Biochemist: The target is a bacterial polymerase beta nucleotidyltransferase domain-containing protein.

Target sequence: MNEPDLKRLADYLSKYPVIMAYLFGSEAKSKAGPLSDVDIAVFIDKGIDKSGRFDLRLRLSNELSSIMGRRVDLVILNDTPVQLSFEIIKGGELVLCRGQSTKVDVETEILSKYLDRRYYDKRHAELALERIAARGLQSP

Starting minibinder: MDDEEEEEFEEIFEFLFQRVAEIAESSDDEKVVRRRARKISKLLGLAFLLFLEFLKEQIKKEEEEEQ

The predicted pose of the binder on its target:
């Protein structure tokens, strides 16, 4: 994405309670074609509840699509599954950030949840395999 | 060998070390900086434990393949 478009994106998002925004997907890799969606992730101020974040997702997606002249897929980091959230902060381009202090807190919390989820999934898979082996001797 | 998983651990540690570099500049409040440093240290510990479990699994797989 070129600098004028990045500036328009950041300027627009600055009018809303958006704390951080990332450009991700094909646009972040500079591999986007003219028909590619623009993938944007935003972290909304925690003072806005989940219903308000859902409404913002719809409004921002529609208005940004009009501004950019392309379809914009907008993801709310506050509500996103942790696997995708970590991929976004690891590989995405930060295009708006309202403070280094908030960035550190948000990104470390996402990583914390990612590592906890990885441990839980591994442990859960091991327990499920143990239960399947035990069931091989008894049917429901 | 699970090369994709090993590569992911490298990315996790690089991400964590980049966050360490950012901590001192993250706030003028020493209590906030210390809180963040403790959190990063805990995450480094967790990431390392997960990495050790990964290594143990690789060693076990290699032993089973030799039989």
């Amino acid at each position: 994405m070129n600098e004028p478009d990045l500036k328009r994106l950041a300027d627009y998002l600055s009018k809303y309670p958006v704390i951080m925004a990332y450009l991700f997907g094909s646009e972040a890799k500079s591999k986007a074609g003219p028909l590619s969606d623009v993938d944007i992730a935003v972290f909304i101020d925690k003072g806005i509840d989940k219903s308000g974040r859902f409404d913002l997702r719809l409004r921002l997606s529609n208005e940004l699509s009009s501004i950019m002249g392309r379809r914009v897929d907008l993801v709310i980091l506050n509500d996103t599954p942790v696997q995708l959230s970590f991929e976004i902060i690891k590989g995405g381009e930060l295009v708006l950030c309202r403070g280094q202090s908030t960035k550190v807190d948000v990104e470390t919390e996402i990583l914390s949840k990612y590592l906890d989820r990885r441990y839980y999934d591994k442990r859960h898979a091991e327990l499920a395999l143990e239960r399947i082996a035990a069931r091989g001797l008894q049917s429901p | 060998m699970d090369d994709e998983e090993e590569e992911e651990f490298e990315e996790i540690f690089e991400f964590l070390f980049q966050r360490v570099a950012e901590i001192a500049e993250s706030s003028d409040d020493e209590k906030v900086v210390r809180r963040r440093a403790r959190k990063i240290s805990k995450l480094l510990g967790l990431a390392f434990l997960l990495f050790l479990e990964f290594l143990k699994e690789q060693i076990k797989k290699e032993e089973e393949e030799e039989q």

Structural biologist: All the structures and binding effects we discuss are computed, not measured.

Biochemist: The first step is F15->Y, in the binder's first helix. What happens?

Structural biologist: Computed binding goes down, so the starting design remains the incumbent. The phenylalanine nestles among the target's F86, I89, K90, E107 and L111. Tyrosine adds a hydrogen bond to E107 but loses touch with F86. A hydroxyl probably fits poorly in this largely greasy patch, even with a partner available.

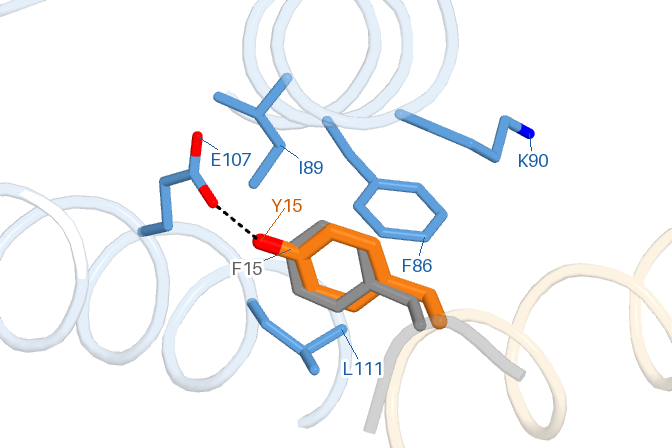
F15->Y, with the old side chain in gray, the new one in orange, and target residues F86, I89, K90, E107 and L111 in blue. Each close-up shows one of several predicted models, with close polar atoms joined by dashes; the text counts only contacts that most of the models share.

Biochemist: What about E14->Q, next door?

Structural biologist: Computed binding holds about level, and the change is dropped. Neither side chain steadily touches the target, which may be why removing the charge matters so little.

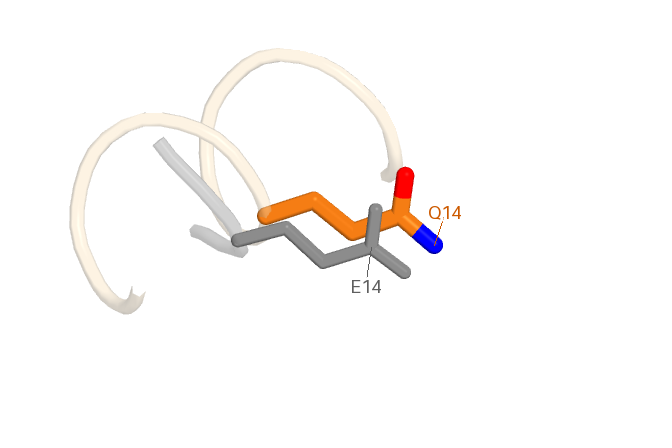
E14->Q, with no target residue near enough to draw.

Biochemist: And E8->F, earlier in that helix?

Structural biologist: There is little difference in computed binding, so E8 stays. The glutamate makes a hydrogen bond to the target's Y114 and a salt bridge with its R118. Phenylalanine lies against those same residues, perhaps making up in surface contact for the lost polar bonds.

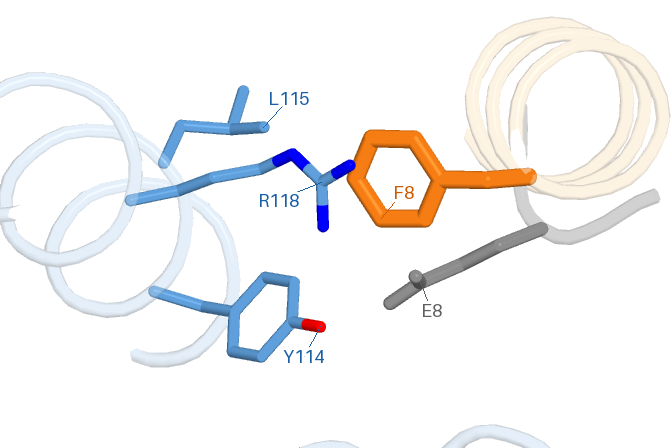
E8->F beside target residues Y114, L115 and R118.

Biochemist: How does F15->K fare?

Structural biologist: It sends computed binding down, and F15 is retained. The lysine cannot be placed reliably, so its contacts are uncertain. My inference is that a charged amine is a poor substitute for a ring beside the target's hydrophobic F86, I89 and L111.

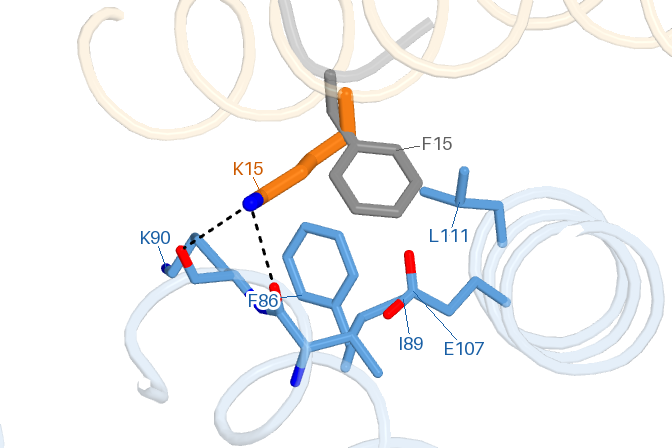
F15->K among target residues F86, I89, K90, E107 and L111.

Biochemist: Over on the second helix, what does L46->F do?

Structural biologist: Computed binding goes up, making this the incumbent. Leucine touches only the target's L115, whereas phenylalanine also reaches its D116. The broader side chain seems to cover this surface better. The first helix's contacts shift too, with binder I12 meeting target Y114 and binder E5 pairing with target K122.

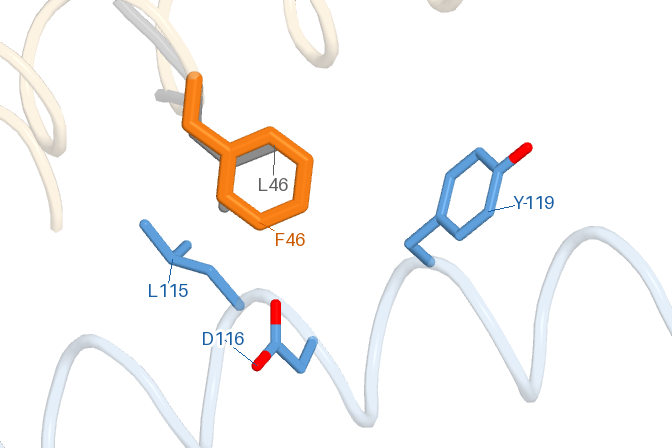
L46->F with target residues L115, D116 and Y119.

Biochemist: With that carried forward, what comes of E8->I?

Structural biologist: Computed binding is essentially unchanged, and the incumbent stands. Isoleucine only grazes the target's Y114 and R118, giving up the glutamate's hydrogen bond and salt bridge. Those bonds apparently bring little net benefit, as is common where water competes for polar groups.

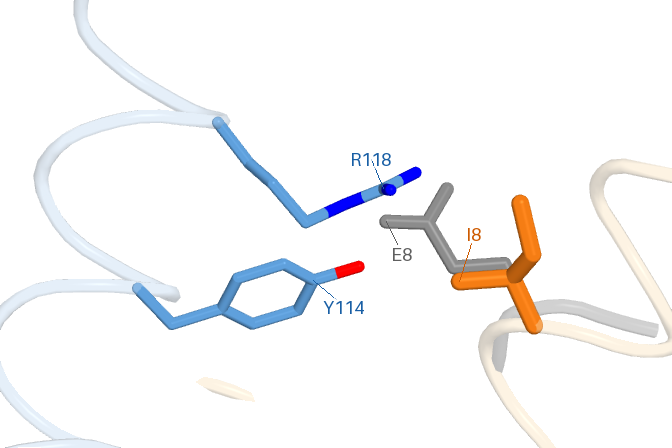
E8->I next to target residues Y114 and R118.

Biochemist: The next step combines E11->D in the first helix with R36->K in the second. What is the result?

Structural biologist: Together they take computed binding up, and both are kept. The shorter aspartate preserves the salt bridge to the target's K90. At binder position 36, arginine touches the target's V104 and pairs with its D105. Lysine keeps V104, lets go of D105, and hydrogen-bonds to the side chain and backbone of target S101. Elsewhere, binder F46 gains contact with target Y119. Since the changes arrive together, neither can claim the credit.

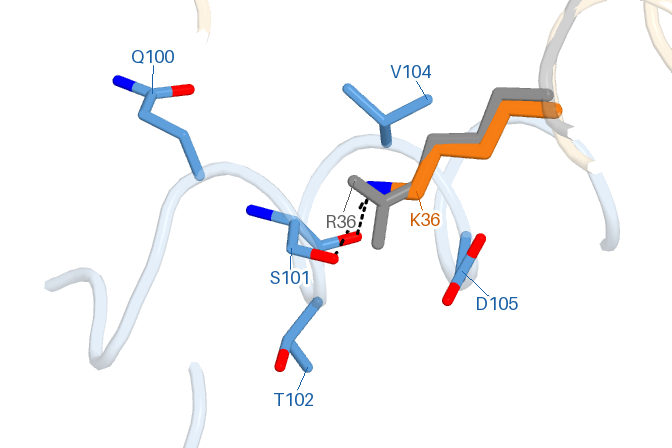
R36->K near target residues S101, V104 and D105.

Biochemist: What does E8->P give?

Structural biologist: Computed binding goes down sharply, so the change is discarded. Proline merely brushes the target's R118, and both E8 and E5 of the binder lose their salt bridges to it. Because phenylalanine and isoleucine are tolerated here, the likely problem is the backbone: proline lacks the amide hydrogen used in helical hydrogen bonding and may distort this stretch.

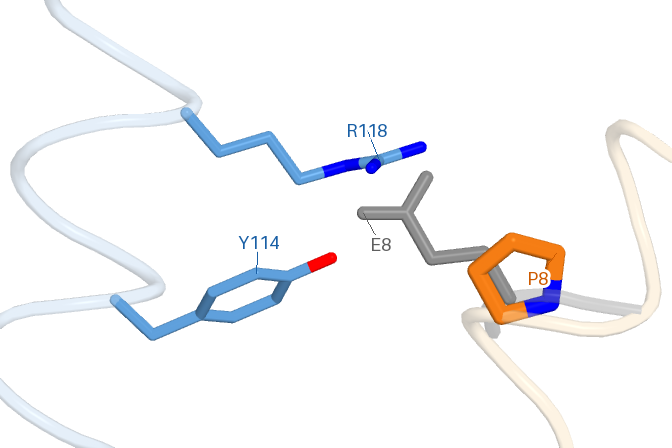
E8->P alongside target residues Y114 and R118.

Biochemist: And I12->Y together with R19->Y, both in the first helix?

Structural biologist: That pair drives computed binding far down, and neither is adopted. Binder I12 sits against the target's F86, L111 and L115. Tyrosine there trades L111 for target Y114 and hydrogen-bonds to target R118. Binder Y19 replaces a salt bridge to target E107 with a hydrogen bond and touches the target's V104 and T108. Between them, binder F15 loses contact with target I89 and E107. The added rings may crowd the interface, but this step cannot separate their effects.

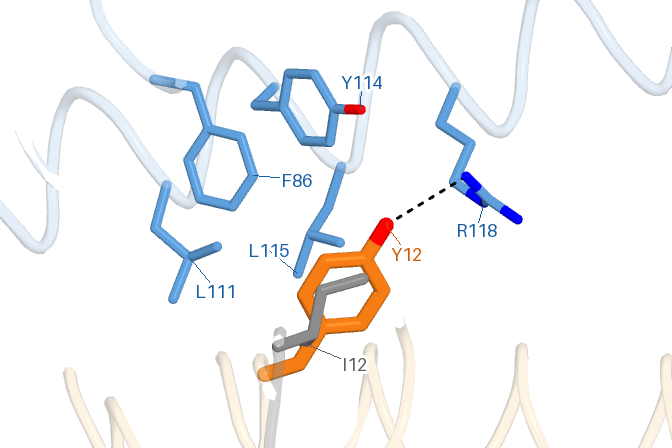
I12->Y amid target residues F86, L111, Y114, L115 and R118.

Biochemist: How about R19->L by itself?

Structural biologist: Up goes computed binding, and L19 joins the incumbent. Arginine pairs with the target's E107 but also lies near its positively charged K103. Leucine gives up both interactions and rests against target T108. Plausibly, a compact, helix-friendly hydrophobic residue is worth more here than a salt bridge offset by repulsion.

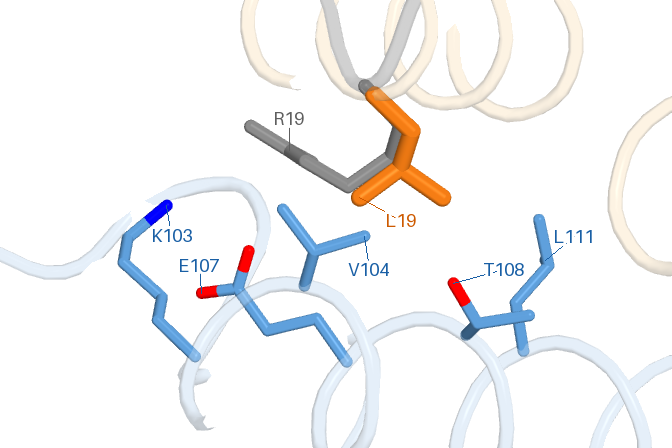
R19->L with target residues K103, V104, E107, T108 and L111.

Biochemist: What follows from A21->Q, further along that helix?

Structural biologist: Computed binding hardly moves, so alanine stays. Neither residue makes a lasting contact with the target, and the longer side chain presumably just extends into solvent.

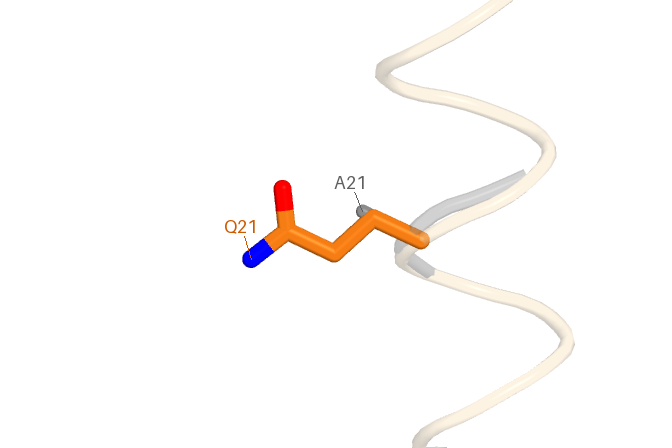
A21->Q, with no target residue within drawing range.

Biochemist: Suppose position 46 reverts, with F46->L?

Structural biologist: Computed binding goes down, and the incumbent keeps F46. The ring spans the target's L115 and Y119, while leucine reaches only L115. The swap has now been isolated in both directions, and the predictions favor phenylalanine each time.

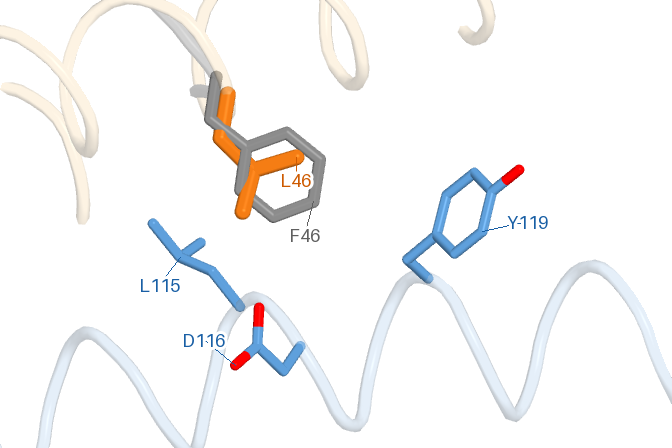
F46->L beside target residues L115, D116 and Y119.

Biochemist: What happens with I12->F alone?

Structural biologist: Computed binding goes a long way down, so I12 remains. Phenylalanine retains isoleucine's contacts with the target's F86, Y114 and L115, and even adds its L111. However, binder E8 loses its hydrogen bond to target Y114 and its close fit against target R118. Given how tolerant position 8 is, those losses hardly explain such a fall. I suspect the ring is too bulky, which would also fit the step containing Y12.

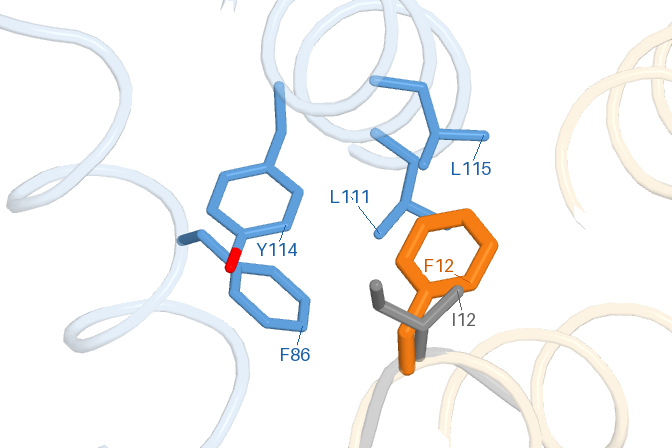
I12->F among target residues F86, L111, Y114 and L115.

Biochemist: And the reversal K36->R?

Structural biologist: It leaves computed binding about where it was, and lysine stays. Here both residues hydrogen-bond to the target's S101 and touch its V104, and arginine adds a salt bridge to target D105 without evident benefit. Either seems to serve. That hints at a role for D11 in the earlier gain, though the surrounding design has since changed.

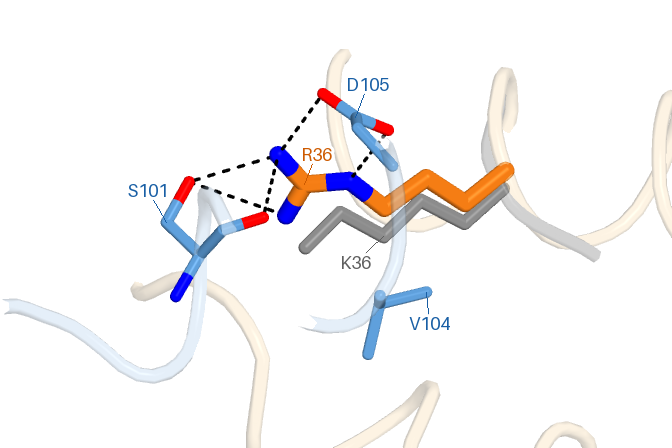
K36->R with target residues S101, V104 and D105.

Biochemist: What about E66->N, near the binder's C-terminus?

Structural biologist: Computed binding is much the same, so the change is not taken up. This position has no stable contact with the target as either glutamate or asparagine.

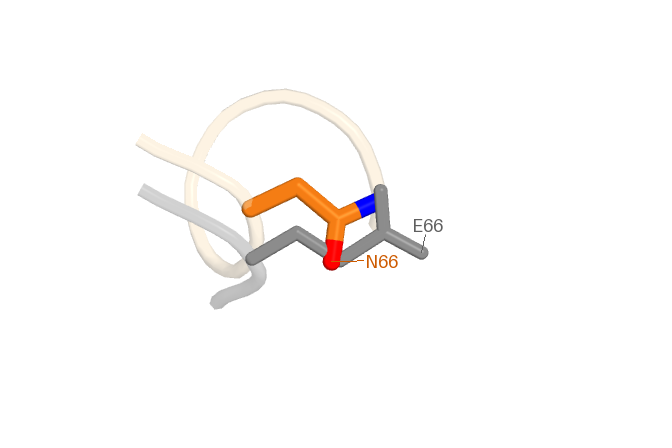
E66->N, with no target residue close enough to show.

Biochemist: How does I40->S, in the second helix, turn out?

Structural biologist: It brings computed binding down, and I40 is kept. Isoleucine lightly touches the target's V104 and T108, while serine makes no steady contact. The salt bridge from binder R35 to target D105 also disappears. A small polar residue with weaker helix preference may give this region less support.

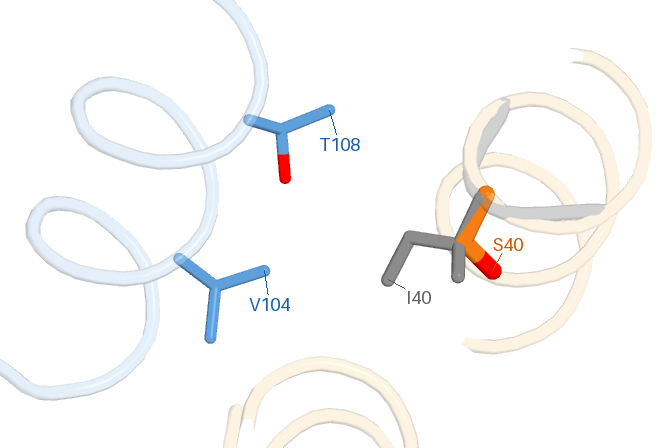
I40->S near target residues V104 and T108.

Biochemist: And V32->H, toward the start of that helix?

Structural biologist: Computed binding goes down steeply, leaving the incumbent in place. Valine just skims the target's S101, and histidine has no consistent target partner, so direct contacts explain little. Binder L19 loses target T108 and binder E22 loses target V104, suggesting that the larger residue may disturb how the helices sit.

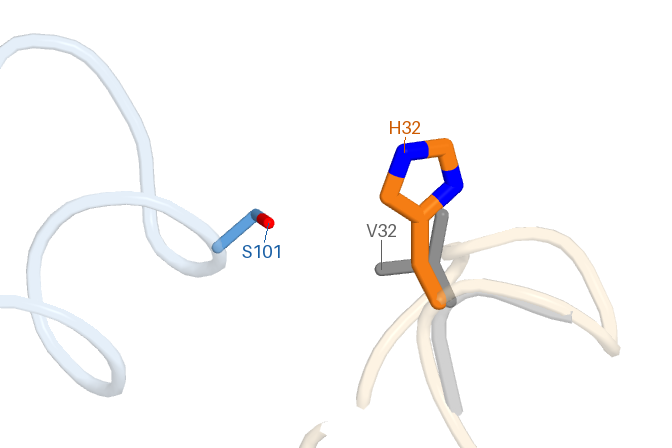
V32->H next to target residue S101.

Biochemist: Back in the first helix, what does F15->M do?

Structural biologist: Computed binding stays roughly even, and F15 remains. Methionine preserves the contacts with the target's F86, I89 and K90, and touches its L111 in place of E107. Set beside tyrosine and lysine, this suggests that the site cares more about nonpolar character than about a ring.

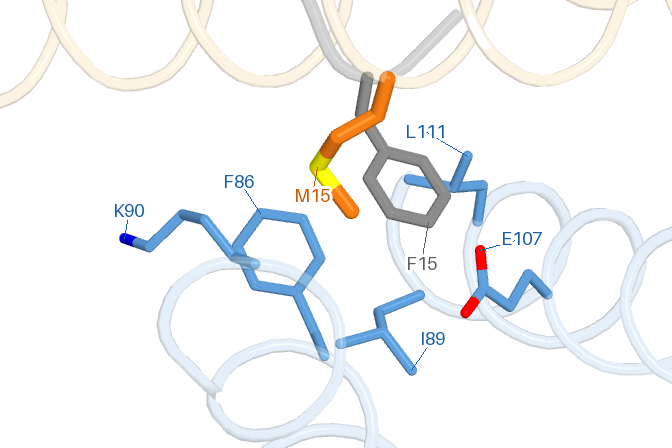
F15->M amid target residues F86, I89, K90, E107 and L111.

Biochemist: Which design comes out best overall?

Structural biologist: The one carrying E11->D, R19->L, R36->K and L46->F. Its computed binding is far above that of the start, and its interface is predicted with confidence.

Final sequence: MDDEEEEEFEDIFEFLFQLVAEIAESSDDEKVVRRKARKISKLLGFAFLLFLEFLKEQIKKEEEEEQ

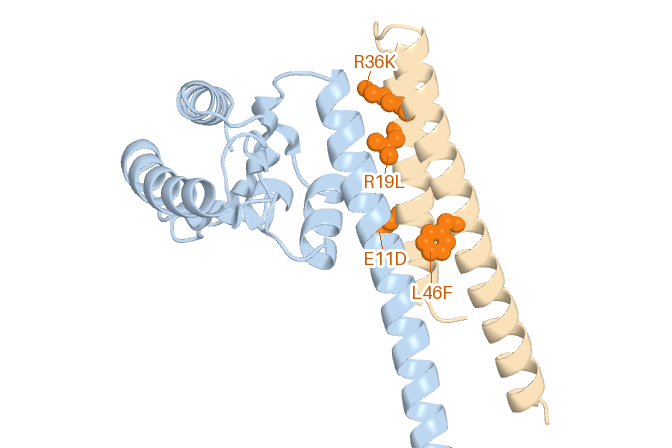
The final complex, with the target in pale blue, the binder in pale orange, and side chains that differ from the start as orange spheres.

Biochemist: So what does this target want from a binder?

Structural biologist: The predictions favor a pair of helices with a carefully sized hydrophobic face. On the first, that means isoleucine at 12 against the target's F86, Y114 and L115, phenylalanine or methionine at 15 by its F86 and I89, and leucine at 19 against its T108. On the second, they favor phenylalanine at 46 across the target's L115 and Y119. Binder L16, L43 and L50 complete that face in the model, though no step probes them.

Around the edge, the favored design places an acidic residue at 11 by target K90, and lysine or arginine at 36 by target S101. Position 8 accepts glutamate, phenylalanine or isoleucine, and the changes tried at 14, 21 and 66 make little predicted difference.

The predictions argue against aromatic bulk at 12, a hydroxyl or positive charge at 15, proline at 8, and shrinking 46 to leucine. They also favor keeping binder V32 and I40, which seem to matter more than their faint target contacts suggest.